# A helical minibinder at the surface of a STAS/SEC14 domain

The starting design was a 73-residue minibinder whose first and third helices lay against a helix of its target, a STAS/SEC14 domain-containing protein. All structures and binding effects described here were computed, and none was measured.

Target sequence: MKITSNKKTIVVREYQLEVGTVQVFDDYMVASFDEGATITLERTYQIIGISEIHFRDKDFGYISLRKNSYAIDPTVYNYLRGLDNLKAFAIVSKKEIDMHNFNIEKMFYKKPMEFFIEFDNALDWVQKRIKPKKGRNSA

Starting binder: GEEEVIEMFVDLGEKIVGLPVEEKYRLVSEFISKYRKDIRAMTEKGKQRIAYILAFLFLAKDPMKMLQDFLNQ

This is the structural model for those sequences.
Amino acid sequence: MKITSNKKTIVVREYQLEVGTVQVFDDYMVASFDEGATITLERTYQIIGISEIHFRDKDFGYISLRKNSYAIDPTVYNYLRGLDNLKAFAIVSKKEIDMHNFNIEKMFYKKPMEFFIEFDNALDWVQKRIKPKKGRNSA
Amino acid sequence: GEEEVIEMFVDLGEKIVGLPVEEKYRLVSEFISKYRKDIRAMTEKGKQRIAYILAFLFLAKDPMKMLQDFLNQ
């Protein structure tokens, strides 16, 4: 999936981590993990750190682009749940097994979280959830 | 207050993230030394926010331990 063409798809910064890539946009980030990656507390700390750098003063969304197999330590959701400005957590995958993992992850995350087959649908959902409805950024 | 110190550290982190690790370490050490009392007085949430930035800058496996190591220098 490519991300191009308008203000909501302009990459602000890209980070190459040992286990994958994180692309930062104006109000969301997209993480892709390498084949066989384990989503651990340490790797989650890095994602939270990126959010402190780029999103500390605004609401943001997180899109996990899951092209590959992965394992997850469910305690990571204790930390992600604590990010008050993380308003939308989307999983993007074409794999049926990732839907099963999503159902488990959703039980631990306990905040708005959704599964999508197509990236464009995930981005649309994320953008709708982080747009201000109370006038915080309505101008 | 603690938000102001965190904001300054965020600004530092954004500026130095691309630097060699030894230069990042020196600049972070200088910052933490300057604001040592303020950081020690932070809430646990505030300290964790500093530590998460350290985890990003240095790929730390234990961010709170890394913060304590800087504070104790």

Binder helix 3 followed the target helix from Tyr45 to Ile53, with the binder's Phe56 in the middle. Helix 1 reached target Tyr15, Ile53 and Arg56, while the loop after helix 3 met target Glu42 and Gln46. Each variant was made from the best binder so far, called the parent, and compared with it.

## The loop and the center of helix 3

The first variant combined E3K and K61E. Binder Glu3 had no lasting contact with the target, and Lys61 rested against target Glu42. Once both substitutions were made, the predicted interaction was strengthened, and this variant became the parent. Lys3 remained free, Glu61 sat beside the like-charged Glu42, and binder Glu7 came near target Asp57, so the contacts did not explain the gain.

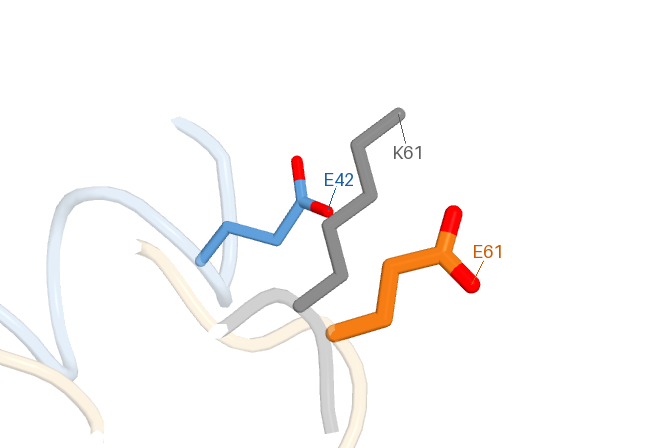
K61E beside target Glu42, with the old side chain gray, the new one orange and target residues blue. Here and below, any dashes link polar atoms that lie close in one sampled model; some don't hold up in repeat predictions, and the text doesn't count them.

F56N and E61L replaced the ring covering target Tyr15, Gly49, Ile50 and Ile53 and the acid beside target Glu42. The pair was predicted to strongly disfavor complex formation and was dropped. No reliable binding arrangement emerged, plausibly because a small polar amide was a poor cover for a nonpolar patch.

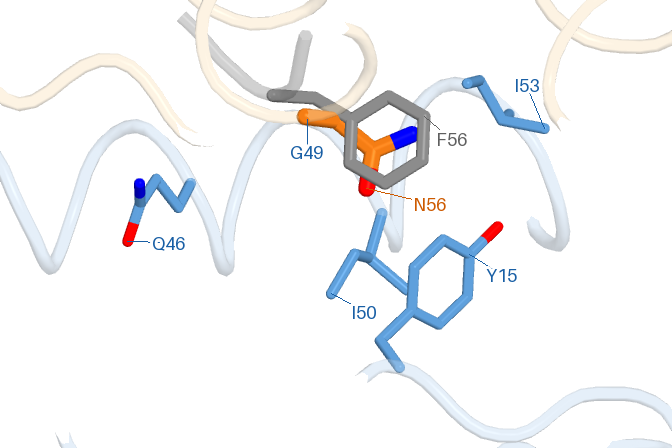
F56N among target Tyr15, Gln46, Gly49, Ile50 and Ile53.

F56I changed the same ring, while L59G removed a side chain lying against target Glu42 and Gln46. Grafting these onto the parent greatly loosened its modelled grip, and the binder could not be placed with confidence. Isoleucine, branched near the backbone, may have fitted badly, or glycine may have left the loop too mobile.

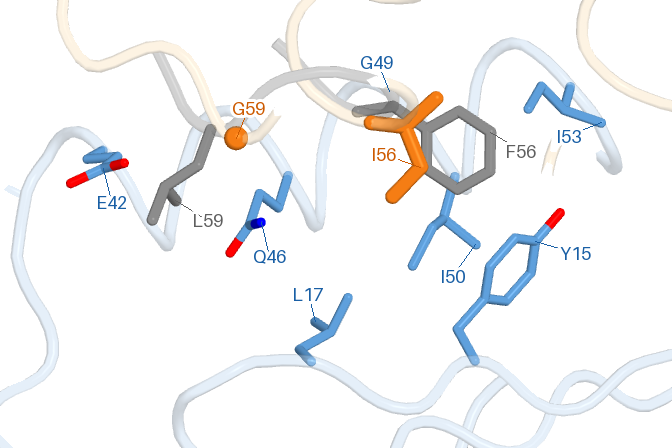
F56I and L59G with target Tyr15, Glu42, Gln46, Gly49, Ile50 and Ile53.

R49Y and I53V altered two neighbors of target Glu52. Binder Arg49 formed a salt bridge with it, though close to the like charge of target Arg56, and binder Ile53 touched both it and target Ile53. For predicted binding, the pair was highly detrimental. The complex had no dependable geometry, but tyrosine could not have supplied the positive charge, and valine had less reach.

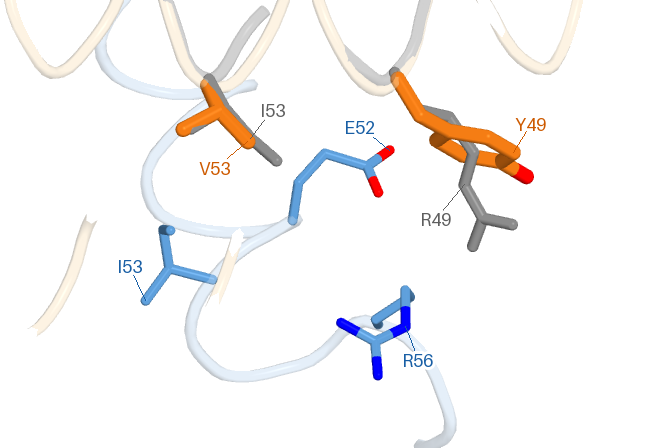
R49Y and I53V laid onto the parent's pose, near target Glu52, Ile53 and Arg56.

F56A cut the central ring back to a methyl group, and A60P replaced a loop residue that grazed target Glu42 and Tyr45. With both in place, the computed interaction was undermined. Ala56 kept target Gly49 and Ile50 but no longer reached Tyr15 or Ile53, and Pro60 made no steady contact. New interactions, including a salt bridge from binder Glu14 to target Arg56, apparently failed to compensate.

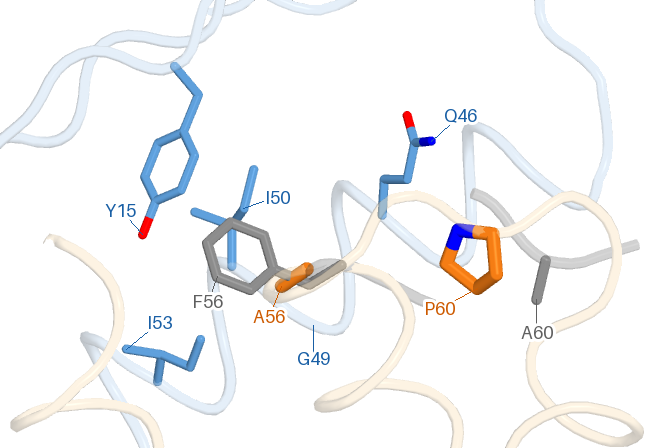
F56A and A60P with target Tyr15, Gln46, Gly49, Ile50 and Ile53.

F56L came alone, again replacing the ring that spanned target Tyr15, Gly49, Ile50 and Ile53. It was predicted to strongly favor complex formation and was carried forward. Leu56 settled against target Gln46, Gly49 and Ile50. A glycine leaves a shallow hollow in a helix surface, and leucine probably filled this one more comfortably than a broad, rigid ring.

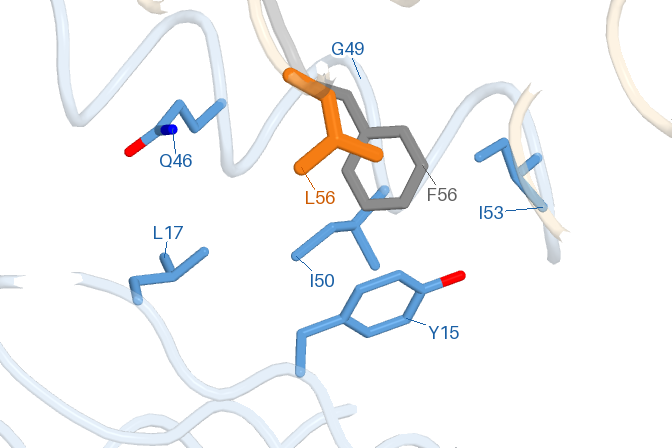
F56L among target Tyr15, Leu17, Gln46, Gly49, Ile50 and Ile53.

## The flanks of the central patch

E14L was paired with L59I. Binder Glu14 made a backbone hydrogen bond with target Arg13 and touched target Ile53, while Leu59 lay across target Glu42, Arg43 and Gln46. Adding these substitutions to the parent sharply loosened its predicted hold, leaving no trustworthy pose. Losing an acid near Arg13 or moving the branch point at position 59 could each have contributed.

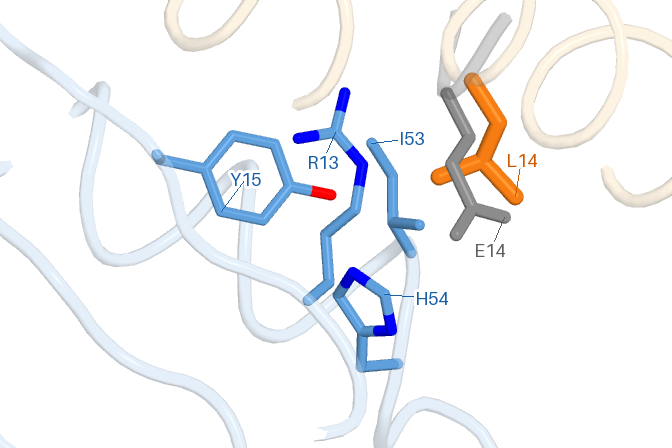
E14L laid onto the parent's pose, near target Arg13, Tyr15, Ile53 and His54.

E14L was then combined with R49V, which removed the salt-bridge partner of target Glu52. For modelled binding, the combination was highly detrimental. The binder shifted, Leu14 found no steady partner, and Val49 touched Glu52 without offering a charge. The two original charged residues may have helped hold the helices in register.

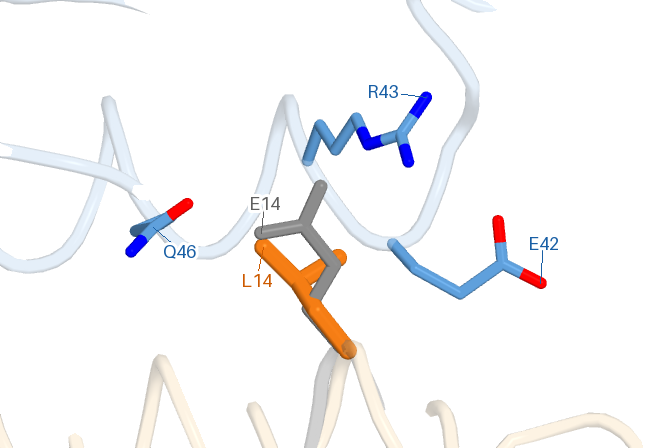
E14L with target Glu42, Arg43 and Gln46, the old binder laid onto the new pose.

E14D shortened the acid near target Arg13, and Y52V replaced a ring resting on target Tyr45 and Ile48. Once both were made, the predicted interaction was severely undermined. Asp14 formed a salt bridge with Arg13, but Val52 touched target Ile48, Gly49 and Glu52 while losing Tyr45, and binder Val17 left target Tyr15. Lost aromatic packing was a plausible cause, although neither substitution was tested alone.

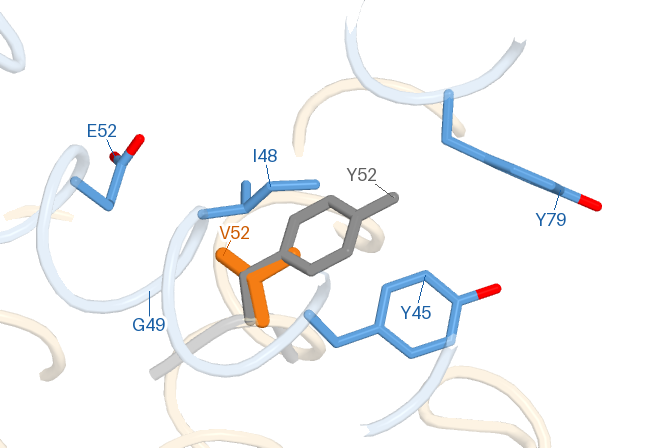
Y52V among target Tyr45, Ile48, Gly49, Glu52 and Tyr79.

R49S and L56F replaced the arginine paired with target Glu52 and the leucine over target Gln46, Gly49 and Ile50. Together they were expected to strongly disfavor complex formation. Ser49 hydrogen-bonded to Glu52, and Phe56 regained its earlier contacts. A neutral hydrogen bond was probably a poor exchange for the ion pair, and phenylalanine had already fared worse than leucine.

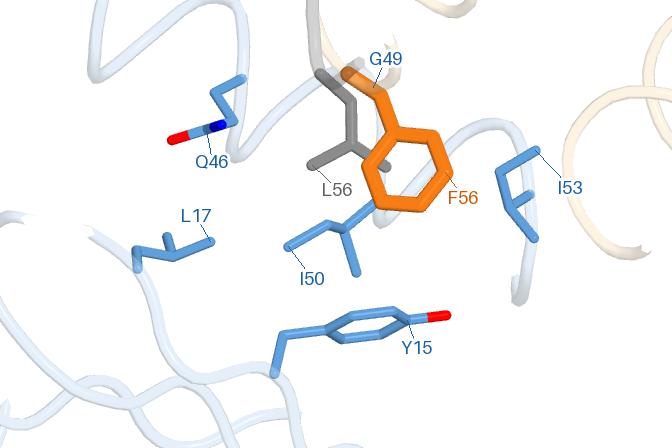
L56F among target Tyr15, Leu17, Gln46, Gly49, Ile50 and Ile53.

A60P and E61K changed the loop, where Ala60 brushed target Glu42 and Tyr45 and Glu61 lay against Glu42. Grafted onto the parent, they loosened its computed grip. Both new residues only skimmed Glu42, and binder Leu56 lost target Gln46. Proline may have distorted the loop enough to outweigh any benefit of an opposite charge.

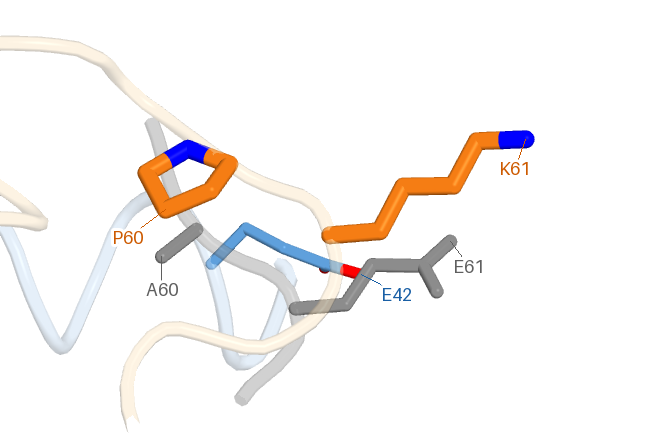
E61K and A60P near target Glu42.

R49N changed only the binder's salt-bridge partner for target Glu52. For predicted binding, it was highly detrimental. Asn49 lay against target Ile104 instead, binder Ile53 lost target Glu52 and Ile53, and binder Val10 lost target Arg56. This single substitution suggested that the long, positive arginine anchored the packing around it.

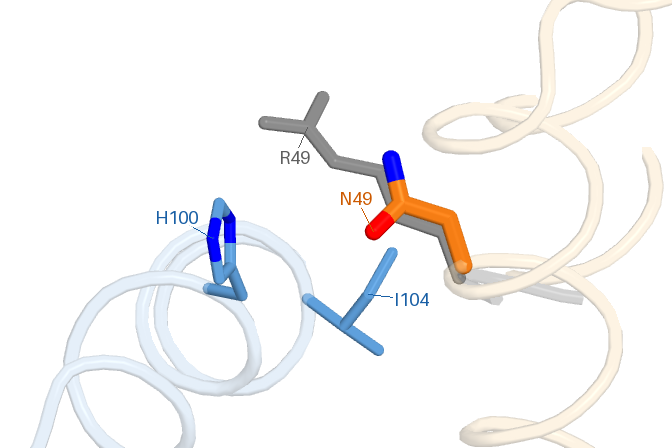
R49N near target His100 and Ile104, the old binder laid onto the new pose.

## Helix 1 and the target loop

E7D and V10A shortened two helix 1 residues: Glu7, near the like-charged target Asp57, and Val10, which touched target Ile53 and Arg56. Once they were made, the modelled interaction was strengthened, and this variant became the parent. Asp7 formed a salt bridge with Arg56 while remaining near Asp57, Ala10 kept the valine's partners, and binder Lys3 now paired with Asp57. The shorter side chains may have let the helix sit closer to the target loop.

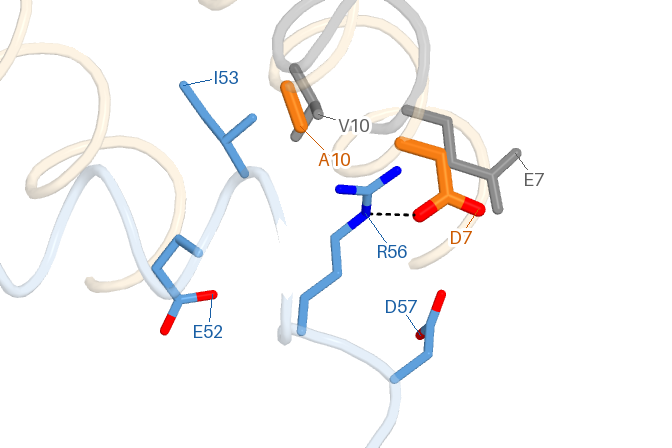
V10A and E7D with target Glu52, Ile53, Arg56 and Asp57.

D7Y and R49Q replaced the partners of target Arg56 and Glu52, respectively; Arg49 by now also hydrogen-bonded to the backbone of Arg56. The pair was computed to strongly disfavor complex formation. The binder moved, leaving Tyr7 without a steady contact and Gln49 just reaching target Asn101. Removing both salt bridges probably released this end of the interface.

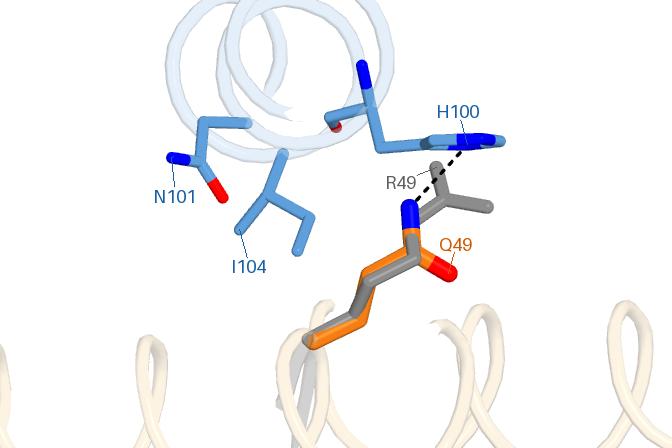
R49Q near target His100, Asn101 and Ile104, the old binder laid onto the new pose.

A10D changed the alanine against target Ile53 and Arg56, and L56M the leucine over target Gln46, Gly49 and Ile50. Introducing them greatly loosened the parent's predicted grip, and no convincing placement was found. Burying a carboxylate against isoleucine could have been costly, as could confining a flexible methionine.

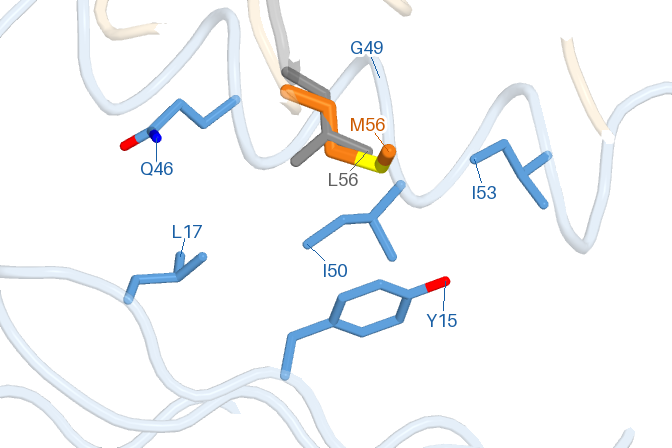
L56M among target Tyr15, Leu17, Gln46, Gly49, Ile50 and Ile53.

## Around target Tyr45

L56F put the ring back over target Gly49, while P63F replaced a helix 4 proline resting on target Tyr45. For computed binding, the pair was highly detrimental. Phe56 resumed its former contacts, but Phe63 lost Tyr45 and merely grazed target Glu42. Losing the compact proline may have added to the cost of giving up leucine.

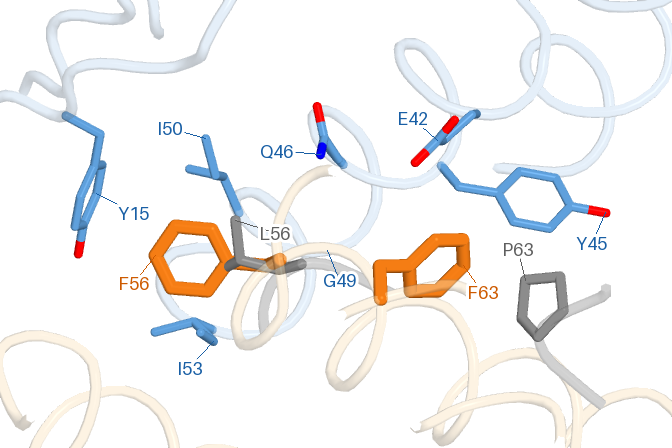
L56F and P63F with target Tyr15, Glu42, Tyr45, Gly49, Ile50 and Ile53.

I6V and A60L altered two marginal residues, Ile6 lightly touching target Arg56 and Ala60 brushing target Glu42 and Tyr45. With both made, the predicted interaction stayed about as in the parent, which was retained. Val6 and Leu60 made the same faint contacts, suggesting some tolerance at the rim.

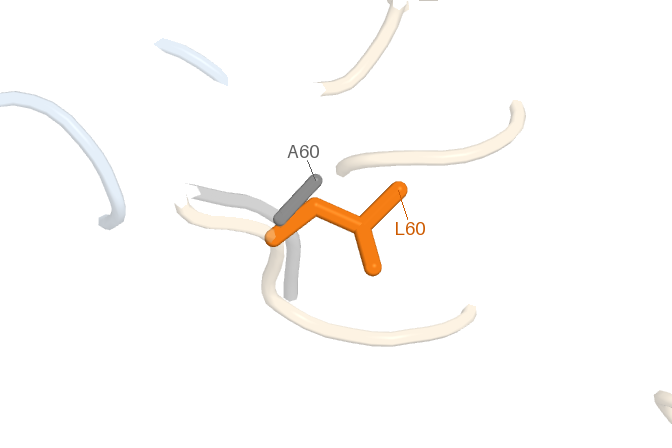
A60L, with no target residue close enough to be drawn.

A55W and L56Y placed large aromatics where Ala55 met target Tyr45 and Leu56 met target Gln46, Gly49 and Ile50. They were predicted to strongly disfavor complex formation. The binder's position became uncertain, perhaps because the closely apposed helices had no room for the rings.

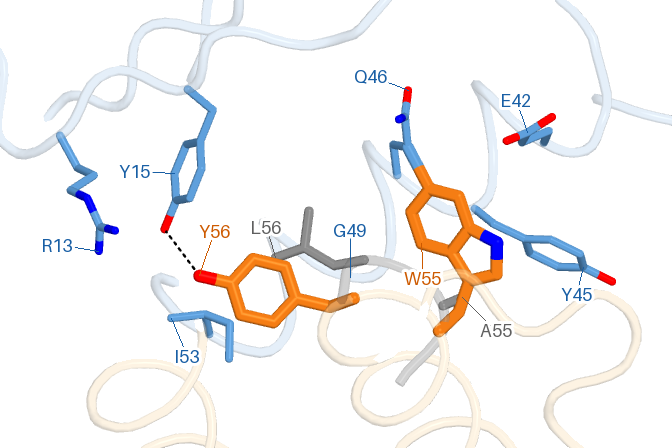
L56Y and A55W with target Tyr15, Tyr45, Gln46, Gly49 and Ile53.

## The interface as a whole

The best design carried E3K, E7D, V10A, F56L and K61E. Its predicted binding was far better than that of the start, and its interface was modelled with confidence.

Final binder: GEKEVIDMFADLGEKIVGLPVEEKYRLVSEFISKYRKDIRAMTEKGKQRIAYILALLFLAEDPMKMLQDFLNQ

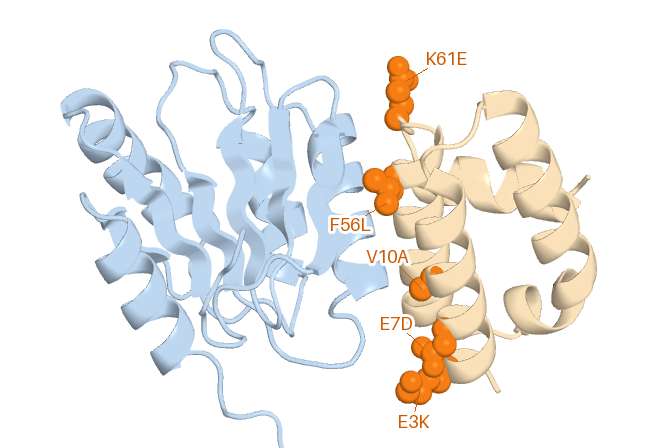
The final complex, with the target pale blue, the binder pale orange and side chains that differ from the start as orange spheres.

The predictions most clearly favored two binder residues, each tested alone: leucine at position 56, over target Gly49 and Ile50, and arginine at 49, paired with target Glu52. Combined substitutions supported a short acid at 7 for target Arg56 and a small nonpolar residue at 10, with Lys3 able to reach target Asp57. They also favored keeping an acid at 14 near target Arg13, leucine at 59, and the binder's Tyr52, Ala55 and Pro63 around target Tyr45.

The predictions argued against phenylalanine at 56 and against removing the charge at 49. Less directly, they disfavored very small or polar residues at 56, bulky rings at 55 and 63, an acid at 10 and proline at 60. Overall, they favored a nonpolar center of moderate size, held in register by salt bridges along its side.